The target was a cysteine dioxygenase from Bacteroidota.

Target sequence: MKSLKQTVEEIKAIVKQEGNHNVRTLASLFTAYPGTDWKQHINYENGVPVTTVLHQDKHLKMLLICWEGGQKSKKHGHPEGGGLIRVLSGTLLETRFAPDDENRMTGIYDYTARSGPAYIHDSEAFHIVENATDEPAVSLHLYSYGLTVSKYQLETSLEQLEQKLRSAA

Starting minibinder sequence: GQEALEQVEKLEDLLDETIEGIEKGVIEYFENLYASGLVSPKDVLRQFLDVKKAVMKFVNGQVAAVAKRRAEVLAQMKKEAAQ

All structures and binding effects described here were computed, and none were measured.

## Trial 1: D16Q and E23H

In the binder's first helix, D16 hydrogen-bonded to target T148 and S150, while E23 lay against target L154 and hydrogen-bonded to S157. Introducing D16Q and E23H gave tighter predicted binding, and this design became the current lead. Q16 kept the bond to T148 and reached target K58. H23 kept the glutamate's partners and added target Q153, perhaps because its ring offered a broader surface, although neither swap was tested alone.

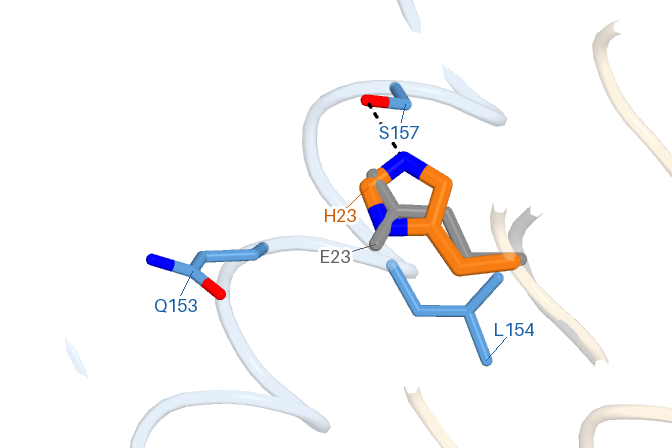
E23H beside target Q153, L154 and S157, with the old side chain gray, the new one orange and the target's residues blue. Only one of the repeated predictions is pictured each time, with dashes for its possible hydrogen bonds; the text counts only contacts that most of the models share.

## Trial 2: V26T and K42L

Binder V26, in the first helix, only grazed target L158, as K42, in the second, did target A169. After V26T and K42L, computed affinity held, and the current lead stayed. T26 remained marginal, while L42 settled against A169, a terminal residue that probably had little to offer.

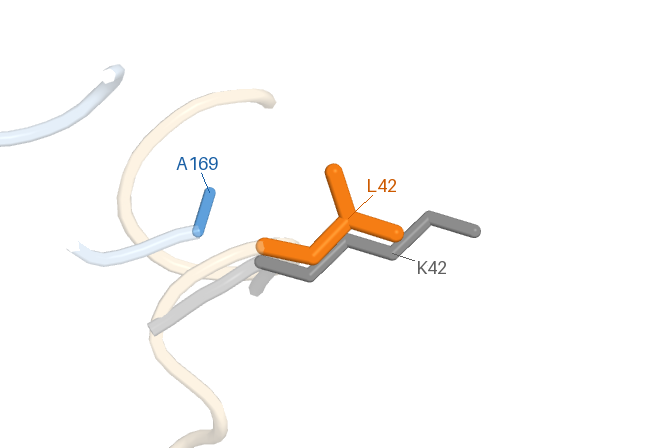
K42L beside target A169.

## Trial 3: E12D and L49Q

Binder E12 rested on target loop residue L147, and L49 on target E162. In silico, E12D with L49Q lowered affinity, and both were dropped. D12 formed a salt bridge with target K58, and Q49 hydrogen-bonded to E162. These exposed polar contacts may not have repaid the lost packing.

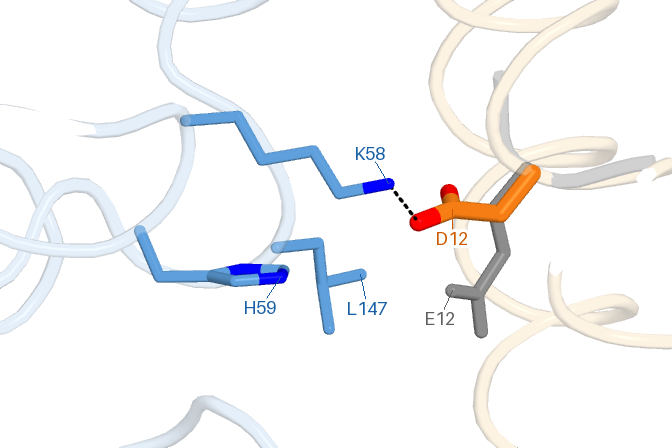
E12D with target K58, H59 and L147.

## Trial 4: I27F and V44I

Binder I27 lay across target S157, L158 and L161, and V44 met target L165. With I27F and V44I, predicted binding held steady, leaving the current lead in place. Both larger side chains kept the same partners, suggesting that this face of the target helix tolerated extra hydrophobic bulk without rewarding it.

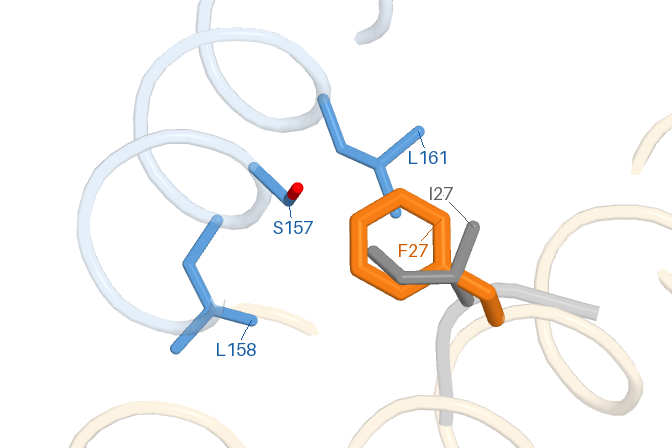
I27F with target S157, L158 and L161.

## Trial 5: E12R and A67H

Binder E12 leaned on target L147, which A67 brushed from the second helix. E12R with A67H impaired modelled binding and was discarded. R12 met target H21 and H67 hydrogen-bonded to target E80, but the binder shifted. Its D13 lost a salt bridge to target K58, and its Q16 lost both K58 and T148, which plausibly outweighed the gains.

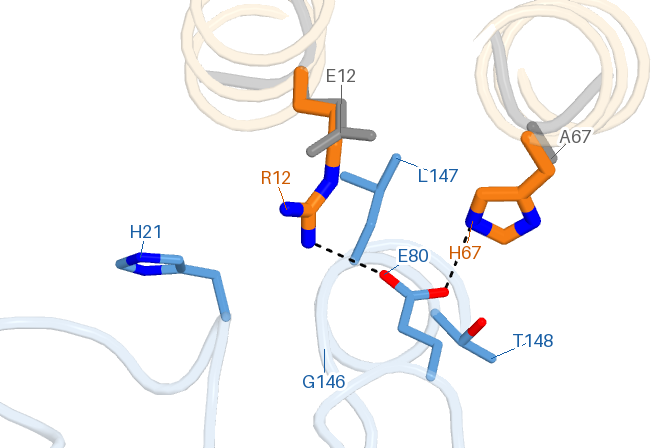
E12R and A67H with target H21, E80, G146, L147 and T148, the old binder laid onto the new pose.

## Trial 6: E12D and I19V

Binder E12 contacted target L147, and I19 sat against target S150 and L154. Against the current lead, E12D with I19V was predicted to lose, and it was set aside. D12 again traded L147 for target K58, while V19 kept its partners and binder V66 came away from L147. The recurrence of E12D in weaker designs suggested that the longer glutamate fitted better, without proving it.

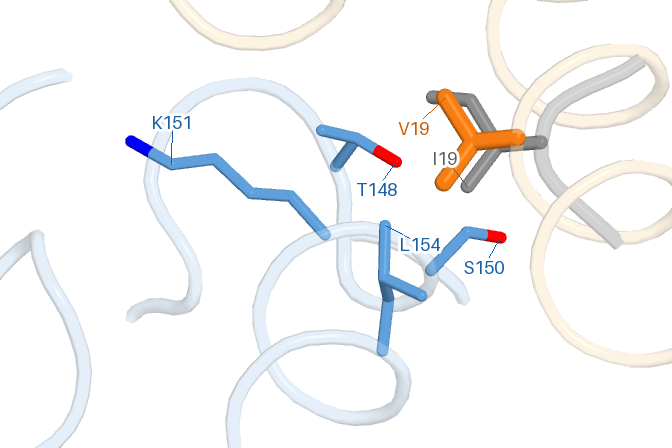
I19V with target T148, S150, K151 and L154.

## Trial 7: Y34D and L49F

Binder Y34 covered target K164, L165 and A168, and L49 adjoined target E162. Introducing Y34D and L49F left predicted binding steady, so neither was adopted. D34 retained only L165, whereas F49 spanned E162 and target R166. Either the loss and gain cancelled, or both positions mattered little.

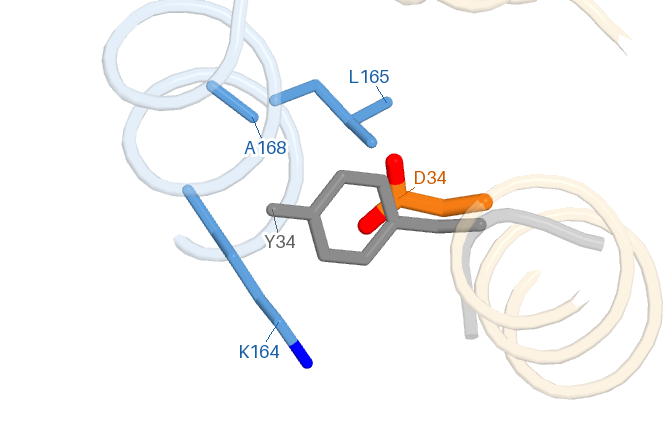
Y34D with target K164, L165 and A168.

## Trial 8: Q16V and E31L

Binder Q16 touched target K58 and hydrogen-bonded to T148, while E31 rested on target L161. As a result of Q16V and E31L, computed affinity decreased, and the pair was rejected. L31 added target K164, but V16 merely skimmed target L147 and S150. Valine's side chain is short and cannot hydrogen-bond, so losing T148 was a plausible cause.

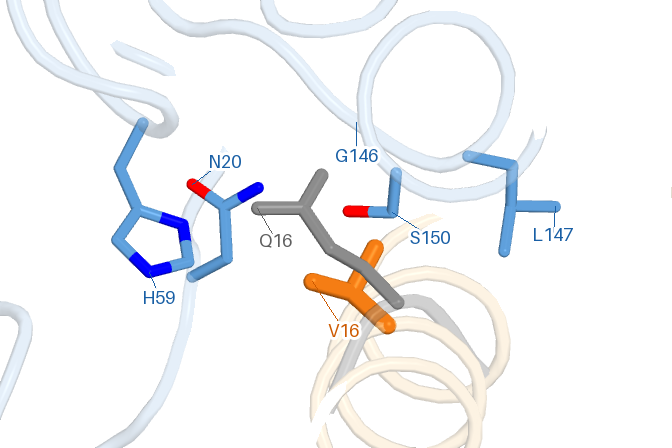
Q16V with target N20, H59, G146, L147 and S150, the old binder laid onto the new pose.

## Trial 9: E20A and L45F

Binder E20 made slight contact with target S150, and L45 lay against target L165 and R166. In silico, E20A with L45F did not alter affinity, and the current lead stood. A20 remained peripheral, and F45 extended to target A169. As with K42L, reaching the target's terminus seemed to add little.

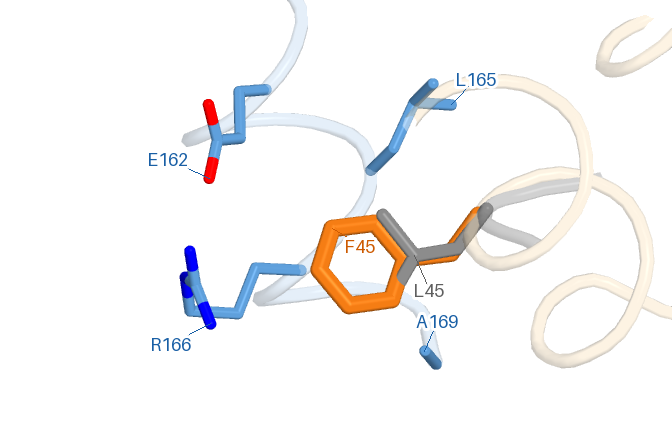
L45F with target E162, L165, R166 and A169.

## Trial 10: E9S and I27E

Binder E9 formed a salt bridge with target K16, and I27 covered target S157, L158 and L161. With E9S and I27E, predicted binding deteriorated sharply, and neither was kept. S9 had no lasting partner, and E27 only hydrogen-bonded to S157. Since phenylalanine had been tolerated there, a charge beside the target's leucines probably hurt, though the lost salt bridge may also have counted.

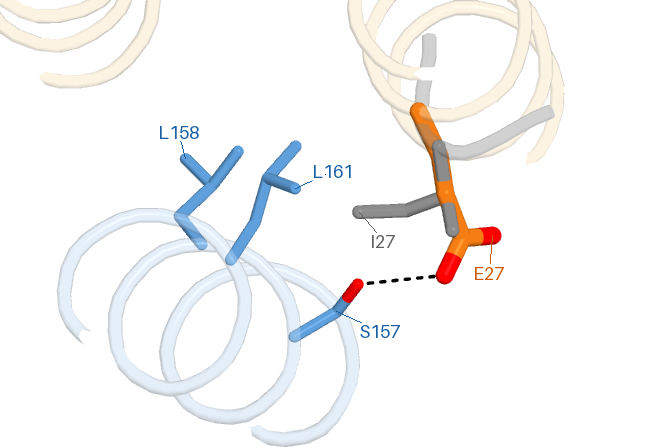
I27E with target S157, L158 and L161.

## Trial 11: F30V and R70Q

Binder F30 scarcely reached target L161, and R70, in the second helix, only brushed target K16. F30V with R70Q improved modelled binding, and this design became the current lead. V30 nestled against L161, and Q70 hydrogen-bonded to target H21. Binder E12 gained a salt bridge with target K58 and I19 reached target K151, while I27 withdrew from target S157 and L161. The smaller side chains may have let the helices seat better, but their contributions could not be separated.

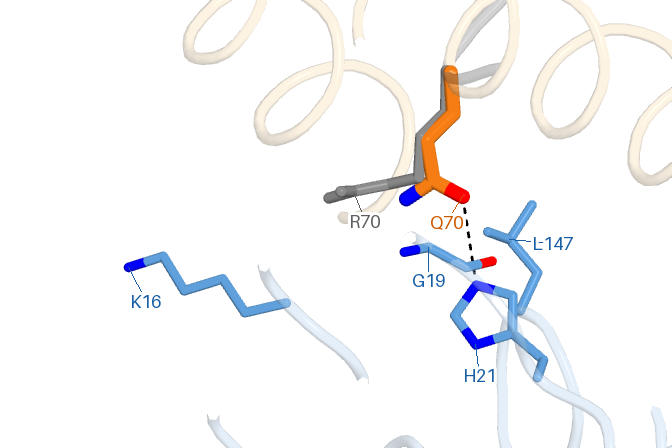
R70Q with target K16, G19, H21 and L147.

## Trial 12: I19P and F48W

Binder I19 contacted target S150, K151 and L154, while F48 sat among target L158, L161, E162 and L165. Against the current lead, I19P with F48W was predicted to lose heavily and was discarded. The binder could not be placed reliably, so no new contacts could be assigned. Proline may have disrupted the first helix, and tryptophan may have overfilled its site.

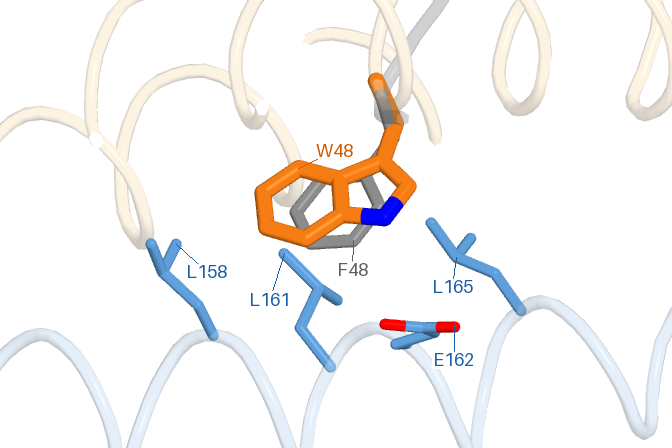
F48W with target L158, L161, E162 and L165, the variant laid onto the earlier design's pose.

## Trial 13: F48Y and M56R

Binder F48 occupied that same leucine-rich site, and M56 lay along target L154, E155 and L158. Introducing F48Y and M56R gave far looser predicted binding, and both were dropped. Y48 lost target L161 and L165, and R56 found no stable partner. A hydroxyl and a charge were probably ill suited to this largely nonpolar surface, though either could have dominated.

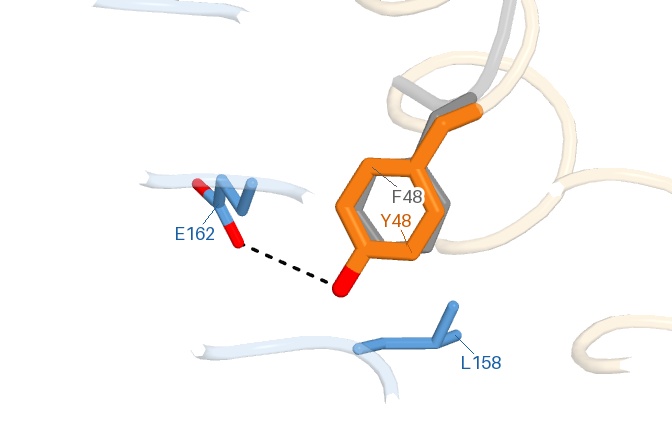
F48Y with target L158 and E162, the old binder laid onto the new pose.

## Trial 14: L49Q and V63Y

Binder L49 met target E162, and V63 lightly touched target L147 and K151. After L49Q and V63Y, computed affinity held, and the current lead remained. Q49 again hydrogen-bonded to E162. Y63 lay against target E80, L147 and K151 and hydrogen-bonded to the L147 backbone. The contacts did not explain why this brought no gain.

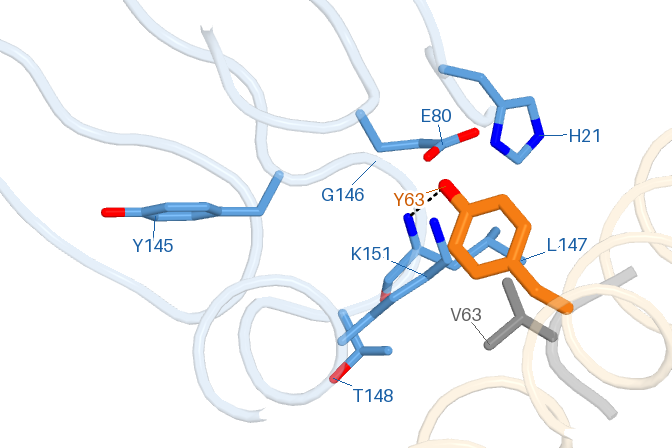
V63Y with target H21, E80, Y145, G146, L147, T148 and K151.

## Trial 15: R46K and M56I

Binder R46 had no persistent target partner, whereas M56 spanned target L154, E155 and L158. In silico, R46K with M56I left affinity about the same, and neither was carried forward. K46 stayed unengaged, and I56 only grazed L158. Set beside M56R, this suggested that staying nonpolar mattered more here than close packing.

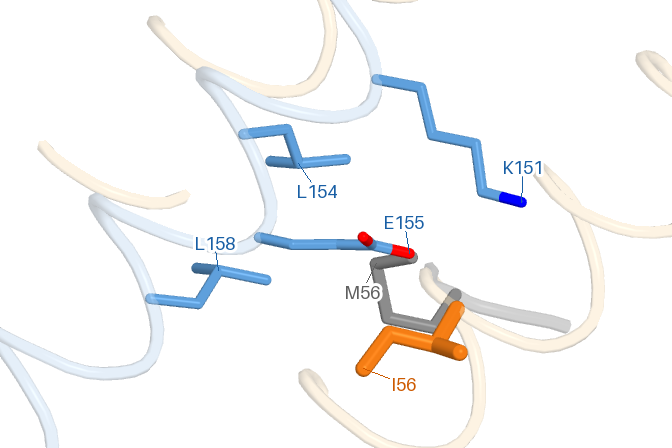
M56I with target K151, L154, E155 and L158.

## Trial 16: V26A and F48L

Binder V26 skimmed target L158, and F48 engaged target L158, L161, E162 and L165. With V26A and F48L, predicted binding held steady, so the current lead was retained. A26 lost steady contact, and L48 kept every partner except L158. Position 48 apparently needed a hydrophobic side chain of moderate size, but not necessarily a ring.

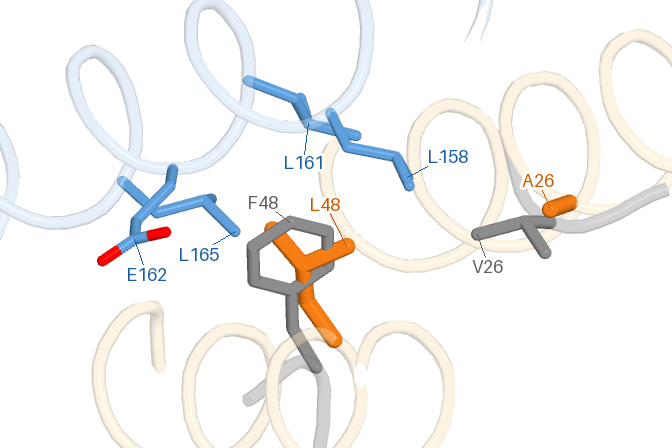
F48L and V26A with target L158, L161, E162 and L165.

## The resulting design

The best design came from trial 11 and carried D16Q, E23H, F30V and R70Q. It was predicted to bind far better than the starting design, with a confidently modelled interface.

Final sequence: GQEALEQVEKLEDLLQETIEGIHKGVIEYVENLYASGLVSPKDVLRQFLDVKKAVMKFVNGQVAAVAKRQAEVLAQMKKEAAQ

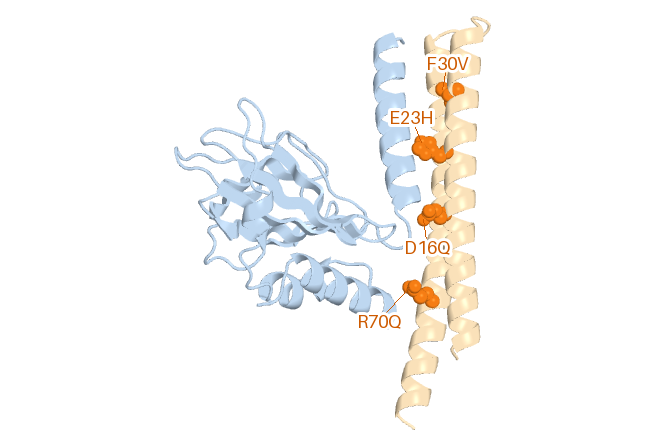
The whole final complex, with the target pale blue, the binder pale orange and the side chains that differ from the start as orange spheres.

Overall, the predictions favored nonpolar cover for the target helix bearing L154, L158, L161 and L165. On the binder, this meant isoleucine at 19, valine at 30, phenylalanine or leucine at 48, and hydrophobic side chains at 27 and 56. Polar contacts flanked this core: binder E12 and D13 paired with target K58, Q16 with T148, H23 with S157, K52 with E162, N60 with K151 and Q70 with H21. Added packing near the target's terminus brought no predicted gain.

Because swaps came in pairs, the cautions remained inferences. The predictions disfavored shortening or reversing the charge of binder E12, removing the hydrogen-bonding side chain at 16 and, most strongly, proline at 19, charges at 27 or 56, and anything larger or more polar than phenylalanine at 48.